# Reading a Nanobody Interface: Edits Against an HNH Domain Protein

The surface covered here is a shallow mix of greasy and acidic patches on a bacterial HNH domain-containing protein, a family whose members are often nucleases. The binder is a nanobody, a single antibody domain that reaches its target mainly through three loops, CDR1 to CDR3. Every structure, and every gain, loss or tie described below, is a computed estimate, not a laboratory measurement.

Target sequence: MPCQLCQRPVDDLTEHHLVPRQHTRRRQLPTSETVLLCRPCHKQIHTLFDNHTLARDLNTLEQLQAEPKLQTFVAWVRKQQPHKRVRSYR

Starting nanobody: QVQLQESGGGLVQPGGSLRLSCAASGRTLSGPYLSWFRQAPGKEREFVAVAGRFGGSLFYADSVQGRFTVSRDDAKNTVYLQMNSLKPEDTAVYYCAIITVRDDGRLEIYWGQGTQVTVSA

Numbering runs sequentially along each chain as shown, not by an antibody scheme.

On the target, two acidic residues, Glu15 and Glu33, sit near the strand residues Thr34 and Leu36. Around them lie the chain's start (Met1, Pro2, Gln4), Leu13, and Leu61 on a helix. In the starting model, the binder's CDR2 does much of the work. Its Arg53 forms a salt bridge with target Glu15, the backbones of Arg53, Phe54 and Gly56 hydrogen-bond to target Glu33, and Phe59 rests against target Gln4, Gln7 and Leu61. Tyr33 in CDR1 hydrogen-bonds to target Glu15 and Thr34. From CDR3, Leu107 covers target Leu13 and Leu36, while Ile99 joins Val50 and two framework residues, Phe37 and Phe47, around target Met1.

Each mutant below is built on the incumbent, the best design so far, and compared with it.

## Gly56→Leu

This edit changes a CDR2 glycine to leucine. The mutant is superior by the score and becomes the incumbent. Gly56 offers only a backbone hydrogen bond to target Glu33. Leu56 keeps that bond and adds a side chain that lies against the same glutamate, while framework Phe37 loses its contact with target Met1. A likely reason for the gain is the extra nonpolar surface, since glycine has no side chain to contribute.

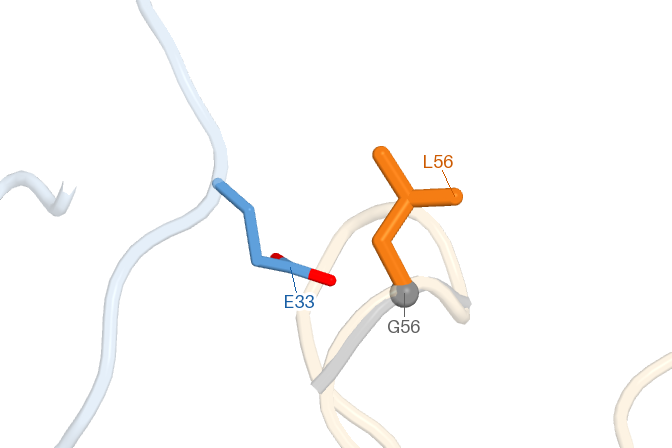
Close-up of Gly56→Leu beside target Glu33, with the old side chain in gray, the new one in orange and the target in blue. Throughout, dashed lines are the polar contacts of just the one model drawn; the text follows the consensus of the predictions, so the two can differ.

## Phe54→Leu

Two positions earlier in CDR2, phenylalanine becomes leucine. In the prediction this mutant comes out ahead, and it replaces the incumbent. Phe54 covers target Ser32 and Glu33 and makes a backbone hydrogen bond to Glu33. Leu54 keeps the bond and the contact with Glu33 but gives up Ser32. The listed contacts therefore shrink slightly, and they do not explain the improvement.

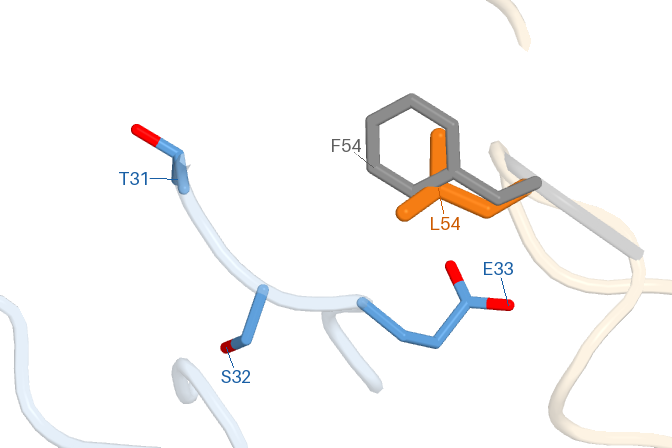
Close-up of Phe54→Leu with target Thr31, Ser32 and Glu33.

## Tyr33→Lys, Leu54→Ala, Leu107→Ala

Three edits arrive together, one in each CDR. The mutant is inferior by the score, so the incumbent stays. Tyr33 hydrogen-bonds to target Glu15 and Thr34; Lys33 instead forms a salt bridge with target Glu33 and hydrogen-bonds to Thr34. Ala54 loses steady contact with the target, and Ala107 only grazes Leu13 and Leu36, where Leu107 also covered Met1. Nearby, Arg53 gives up its salt bridge with target Glu15 for hydrogen bonds to the backbone of Thr31 and Ser32, and the backbone bonds from Gly55 and Leu56 to Glu33 disappear. The two smaller side chains probably leave less nonpolar contact, but the edits cannot be judged separately.

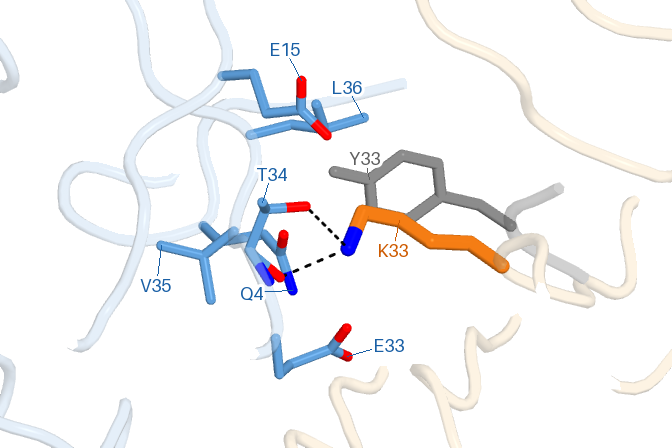
Close-up of Tyr33→Lys with target Gln4, Glu15, Glu33, Thr34, Val35 and Leu36.

## Gly52→Asn, Arg53→Lys, Ser57→Thr

All three edits fall in CDR2. The mutant is about level with the incumbent in the prediction, and the incumbent is kept. Gly52 hardly meets the target, whereas Asn52 hydrogen-bonds to target Gln4 and to the backbone of Thr34, and lies against Glu33. Lys53 keeps the salt bridge with Glu15 but loses the backbone hydrogen bond to Glu33 that Arg53 makes. Thr57 retains the backbone bond of Ser57 to Glu33 and adds contact with Leu61, while Tyr33 no longer rests against Thr34. Gains and losses may roughly cancel, though the trial cannot say which edit contributes what.

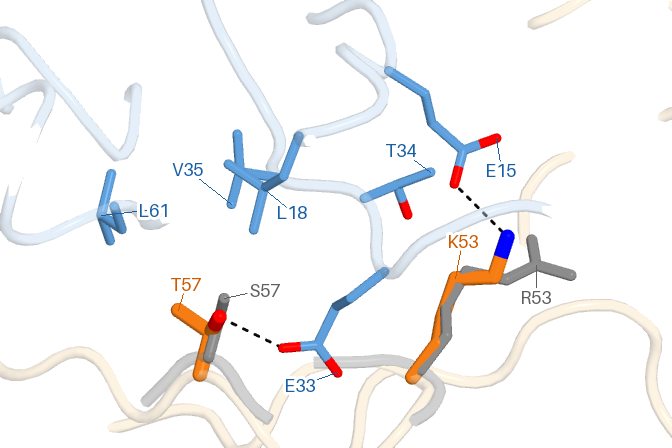
Close-up of Ser57→Thr and Arg53→Lys with target Glu15, Leu18, Glu33, Thr34, Val35 and Leu61.

## Ser57→Thr

Here the serine-to-threonine edit is made alone. The mutant is far inferior by the score, and the incumbent remains. Ser57 contacts target Glu33 and hydrogen-bonds to it through its backbone; Thr57 holds no steady contact at all. Tyr33 also loses target Thr34, and Phe59 loses Gln7. These losses fit the large drop, but the chemistry does not make clear why so small a change causes them, especially as threonine keeps its contacts in the previous, three-edit mutant.

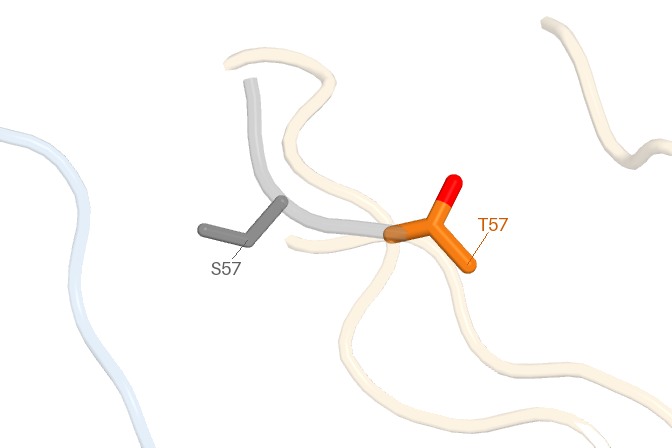
Close-up of Ser57→Thr, with the old binder laid onto the new pose and no target residue close enough to be drawn.

## Leu56→Phe

The leucine at position 56 now becomes phenylalanine. This mutant comes out behind in the prediction, and the incumbent stands. Both side chains lie against target Glu33, and both residues keep the backbone hydrogen bond to it. With the same contacts before and after, the interface offers no explanation for the loss.

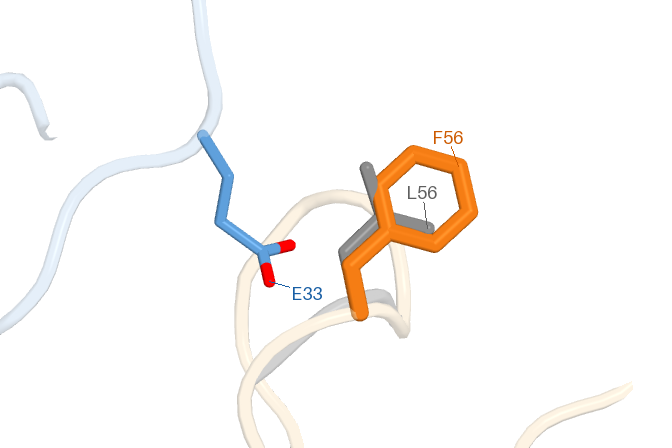
Close-up of Leu56→Phe beside target Glu33.

## Phe59→Tyr

At the end of CDR2, phenylalanine becomes tyrosine, which amounts to adding one hydroxyl group. By the score the mutant is inferior, and the incumbent is retained. Phe59 covers target Gln4, Gln7 and Leu61; Tyr59 still reaches Gln4 and Leu61 but loses Gln7. The added polarity may suit this largely nonpolar contact less well.

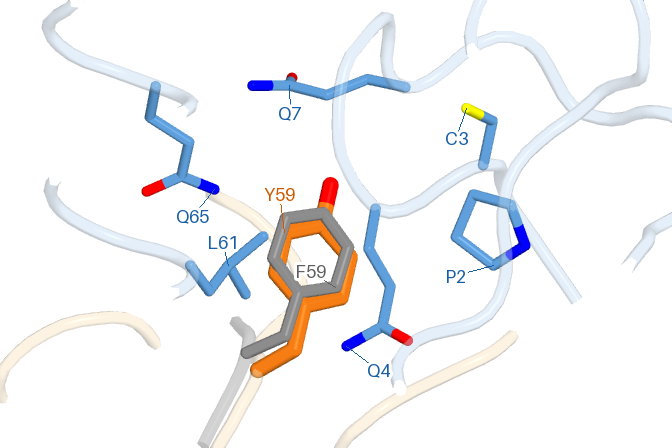
Close-up of Phe59→Tyr with target Pro2, Cys3, Gln4, Gln7, Leu61 and Gln65.

## Phe59→Val

The same position now receives valine, which is nonpolar but much smaller. In the prediction the mutant falls far behind, so nothing changes in the incumbent. Of the three target residues that Phe59 covers, Val59 keeps only Gln4; Gln7 and Leu61 are lost. Valine probably lacks the size to span the patch that the aromatic ring fills.

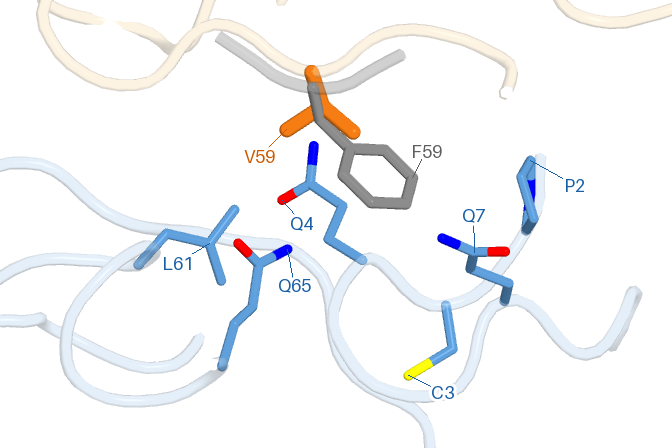
Close-up of Phe59→Val with target Pro2, Cys3, Gln4, Gln7, Leu61 and Gln65.

## Leu54→Asn, Ile99→Phe, Gly105→Ile

One CDR2 edit is combined with two in CDR3. The mutant is far inferior by the score, and the incumbent is unchanged. In the incumbent, Leu54 lies against target Glu33 and hydrogen-bonds to it through its backbone, Ile99 covers Met1, and Gly105 makes only slight contact with Leu13. The model cannot place the mutant reliably, so its new contacts cannot be read, nor can blame be divided among the edits.

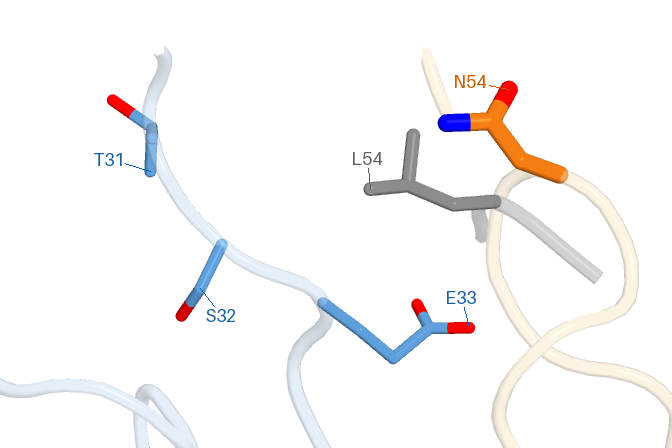
Close-up of Leu54→Asn, with the mutant laid onto the earlier design's pose, near target Thr31, Ser32 and Glu33.

## Leu107→Ser

This CDR3 edit swaps leucine for a small, polar serine. The mutant comes out behind in the prediction, and the incumbent holds its place. Leu107 covers target Met1, Leu13 and Leu36, a nonpolar group. Ser107 manages only light contact with Asp11 and Leu13. The likely cause is the loss of nonpolar bulk where the target itself is greasy.

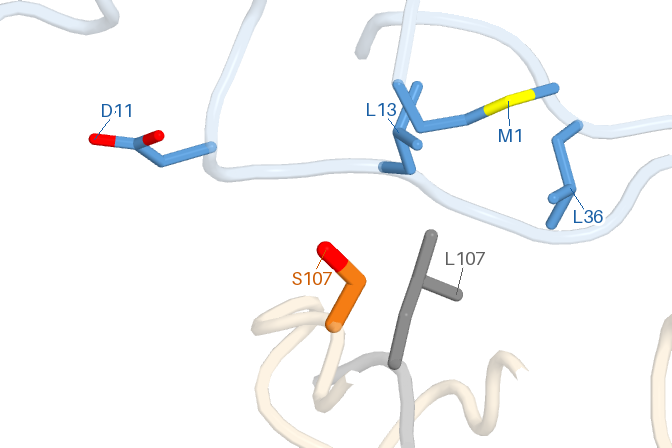
Close-up of Leu107→Ser with target Met1, Asp11, Leu13 and Leu36.

## Leu58→Val

Position 58, in CDR2, changes from leucine to the slightly smaller valine. The score puts the mutant about even with the incumbent, which is kept. Both side chains only graze target Leu61 and Glu62. A residue with so little contact probably has little to lose.

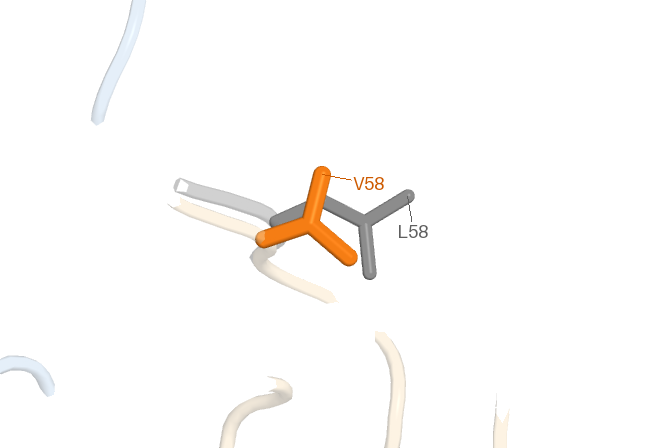
Close-up of Leu58→Val, with no target residue close enough to be drawn.

## Val50→Met, Gly52→His, Arg53→Lys

Three CDR2 positions change at once. The mutant is far behind in the prediction, and the incumbent stays. Val50 normally covers target Met1, Gly52 slightly touches Glu33, and Arg53 pairs with Glu15 while its backbone hydrogen-bonds to Glu33. No reliable placement emerges for the mutant, so what replaces these contacts is unknown, and no single edit can be held responsible.

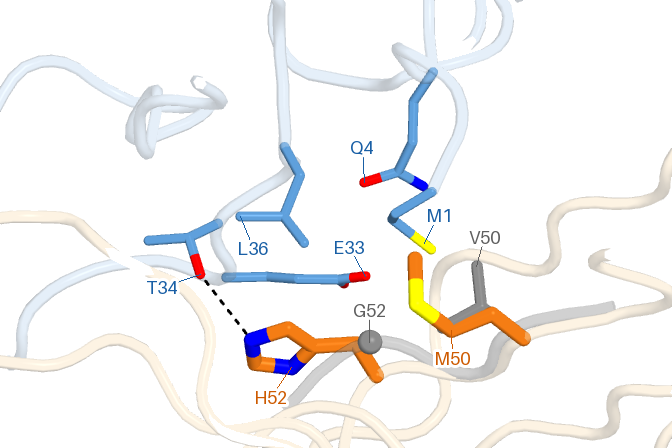
Close-up of Val50→Met and Gly52→His with target Met1, Gln4, Glu33, Thr34 and Leu36.

## Phe59→Lys

Position 59 now exchanges its aromatic ring for a charged lysine. By the score this mutant is far inferior, and the incumbent is kept. The model no longer settles on a trustworthy pose, so the fate of the contacts with target Gln4, Gln7 and Leu61 is uncertain. Placing a positive charge where a nonpolar ring sat is a plausible cause.

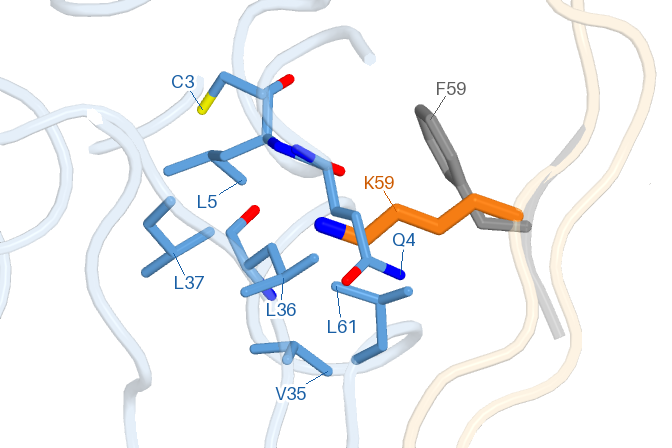
Close-up of Phe59→Lys, with the mutant laid onto the earlier design's pose, near target Cys3, Gln4, Leu5, Val35, Leu36, Leu37 and Leu61.

## Val50→Trp

Val50, which rests against target Met1, becomes tryptophan. The mutant comes out far behind in the prediction, leaving the incumbent in place. Its pose is too uncertain to show new contacts. Tryptophan is also nonpolar, so its much greater size is the more likely problem.

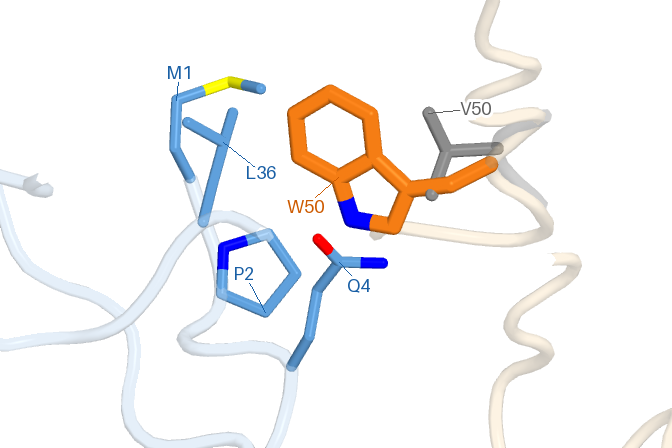
Close-up of Val50→Trp with target Met1, Pro2, Gln4 and Leu36.

## Gly52→Asn, Leu58→Thr, Arg102→Gly

Two CDR2 edits are joined by one in CDR3. The mutant is superior by the score and becomes the new incumbent. Asn52 hydrogen-bonds to target Gln4 and to the backbone of Thr34, and lies against Glu33, which Gly52 hardly touched. Thr58 still grazes Leu61 but no longer Glu62. Position 102 has no steady contact before or after, and Phe59 trades Leu61 for Pro2. The polar contacts of Asn52 are the clearest addition, yet the credit belongs to the set, since no mutant isolates them.

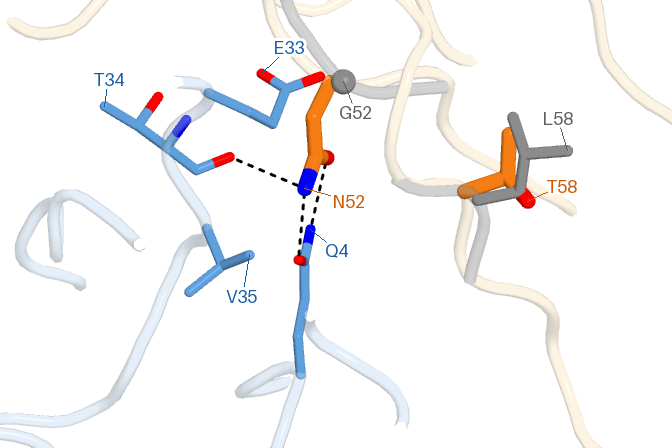
Close-up of Gly52→Asn and Leu58→Thr with target Gln4, Glu33, Thr34 and Val35.

## Leu54→Arg

At position 54, leucine gives way to a long, positively charged arginine. In the prediction the mutant and the incumbent are about equal, and the incumbent is retained. Arg54 keeps the backbone hydrogen bond to target Glu33 and the contact with its side chain, adds hydrogen bonds to Thr31, and covers Ser32. The charge suits nearby Glu33, but the contacts do not show why the additions bring no gain.

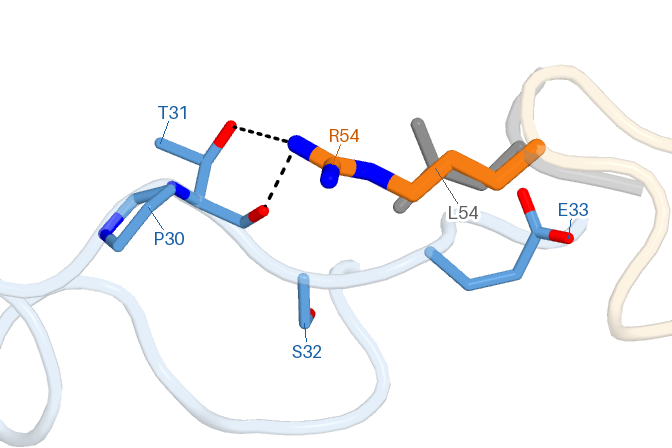
Close-up of Leu54→Arg with target Pro30, Thr31, Ser32 and Glu33.

## Gly55→Phe

Next to it in CDR2, glycine becomes phenylalanine. The mutant is far inferior by the score, and the incumbent remains. Gly55 hydrogen-bonds to target Glu33 through its backbone. With phenylalanine the pose becomes unreliable, so the new contacts cannot be read. A large ring may simply not fit where there was no side chain.

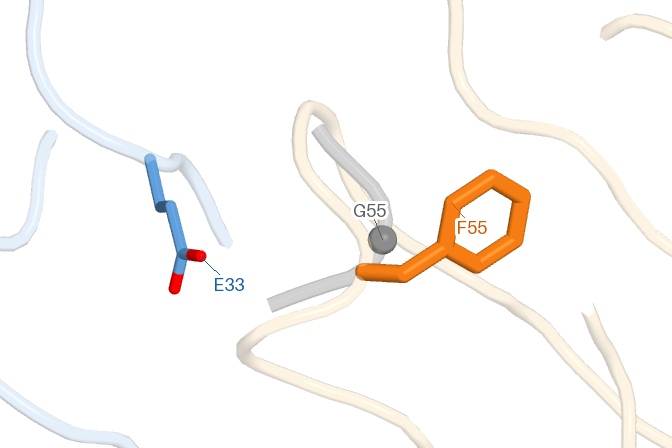
Close-up of Gly55→Phe beside target Glu33.

## Ser57→Glu

Serine 57 becomes glutamate, which brings a negative charge. The prediction places this mutant far behind, and the incumbent stays. Glu57 gains contact with target Leu18 and a hydrogen bond to the backbone of Leu61, and it keeps its own backbone bond to Glu33. But the whole pose shifts: Phe37 and Leu107 lose Met1, and Phe59 loses Pro2. Repulsion between the new charge and target Glu33 probably contributes.

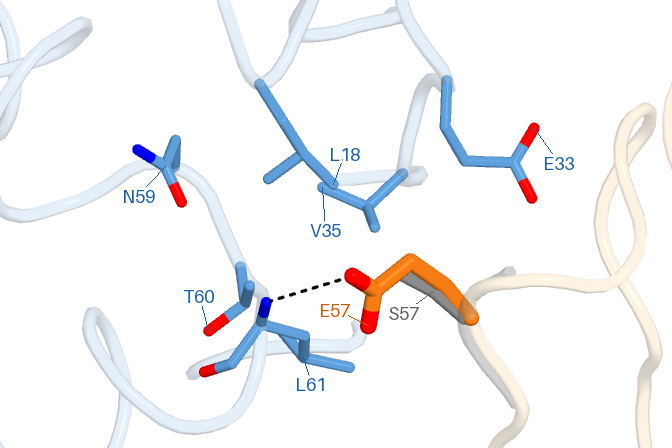
Close-up of Ser57→Glu with target Leu18, Glu33, Val35, Asn59, Thr60 and Leu61.

## Leu54→Asp, Ser57→Val, Asp104→Ser

Two CDR2 edits accompany one in CDR3. The mutant is far inferior by the score, and the incumbent is unchanged. Asp54 keeps the backbone hydrogen bond but sets a second negative charge close to target Glu33. Val57 still lies against Glu33 and Leu61 but loses its backbone bond to Glu33. Ser104 drops a faint contact with Arg39, Phe37 loses Met1, and Asn52 no longer rests against Glu33. Like charges may explain part of the fall, but the edits are not separated.

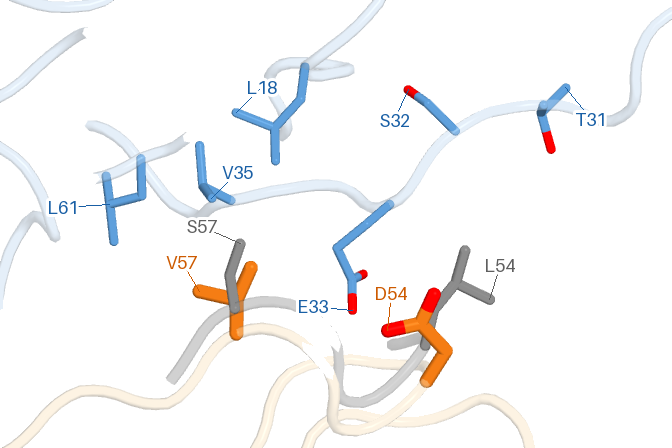
Close-up of Ser57→Val and Leu54→Asp with target Leu18, Thr31, Ser32, Glu33, Val35 and Leu61.

## The Best Design

The best design is the last incumbent. It carries Gly52→Asn, Phe54→Leu, Gly56→Leu, Leu58→Thr and Arg102→Gly, and is predicted to be far superior to the starting nanobody.

Best nanobody: QVQLQESGGGLVQPGGSLRLSCAASGRTLSGPYLSWFRQAPGKEREFVAVANRLGLSTFYADSVQGRFTVSRDDAKNTVYLQMNSLKPEDTAVYYCAIITVGDDGRLEIYWGQGTQVTVSA

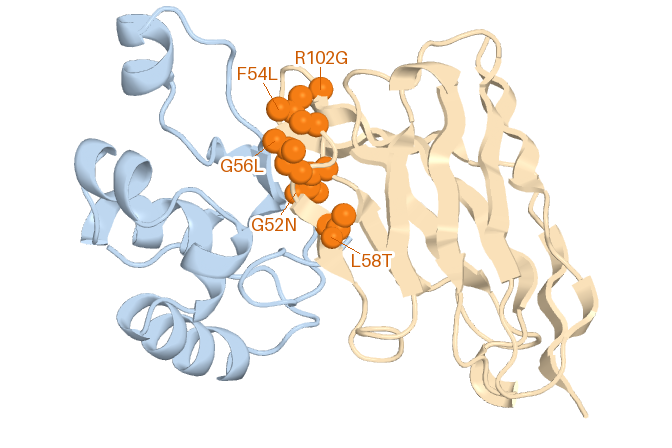
The whole final complex, with the target in pale blue, the binder in pale orange, and the side chains that differ from the start shown as orange spheres.

## What This Target Wants from a Binder

The predictions favor a CDR2 that follows target Glu33 closely, with backbone hydrogen bonds and modest side chains. Leucine is preferred to both glycine and phenylalanine at position 56, and to phenylalanine at 54, where arginine does equally well. Glycine should stay at 55, since phenylalanine there is costly. Serine is the safest choice at 57: glutamate fails badly, and threonine fails alone but is tolerated in one combination. Added negative charge near Glu33 is best avoided.

Position 59 wants a phenylalanine. Tyrosine costs something, while valine and lysine cost far more, so both the ring and its nonpolar character appear to matter. Leucine at 107 serves the greasy patch around Leu13 better than serine does, and position 50 favors valine over bulky tryptophan near Met1.

Other lessons are less certain. Asn52 brings promising polar contacts, but it appears only in combinations, one level and one better. Arg53 pairs sensibly with Glu15; lysine there has been tried only alongside other edits, as has every change to Tyr33 and Ile99. Position 58, which barely meets the target, looks tolerant. Such positions leave room for change, while the close contacts of CDR2 call for small, careful steps.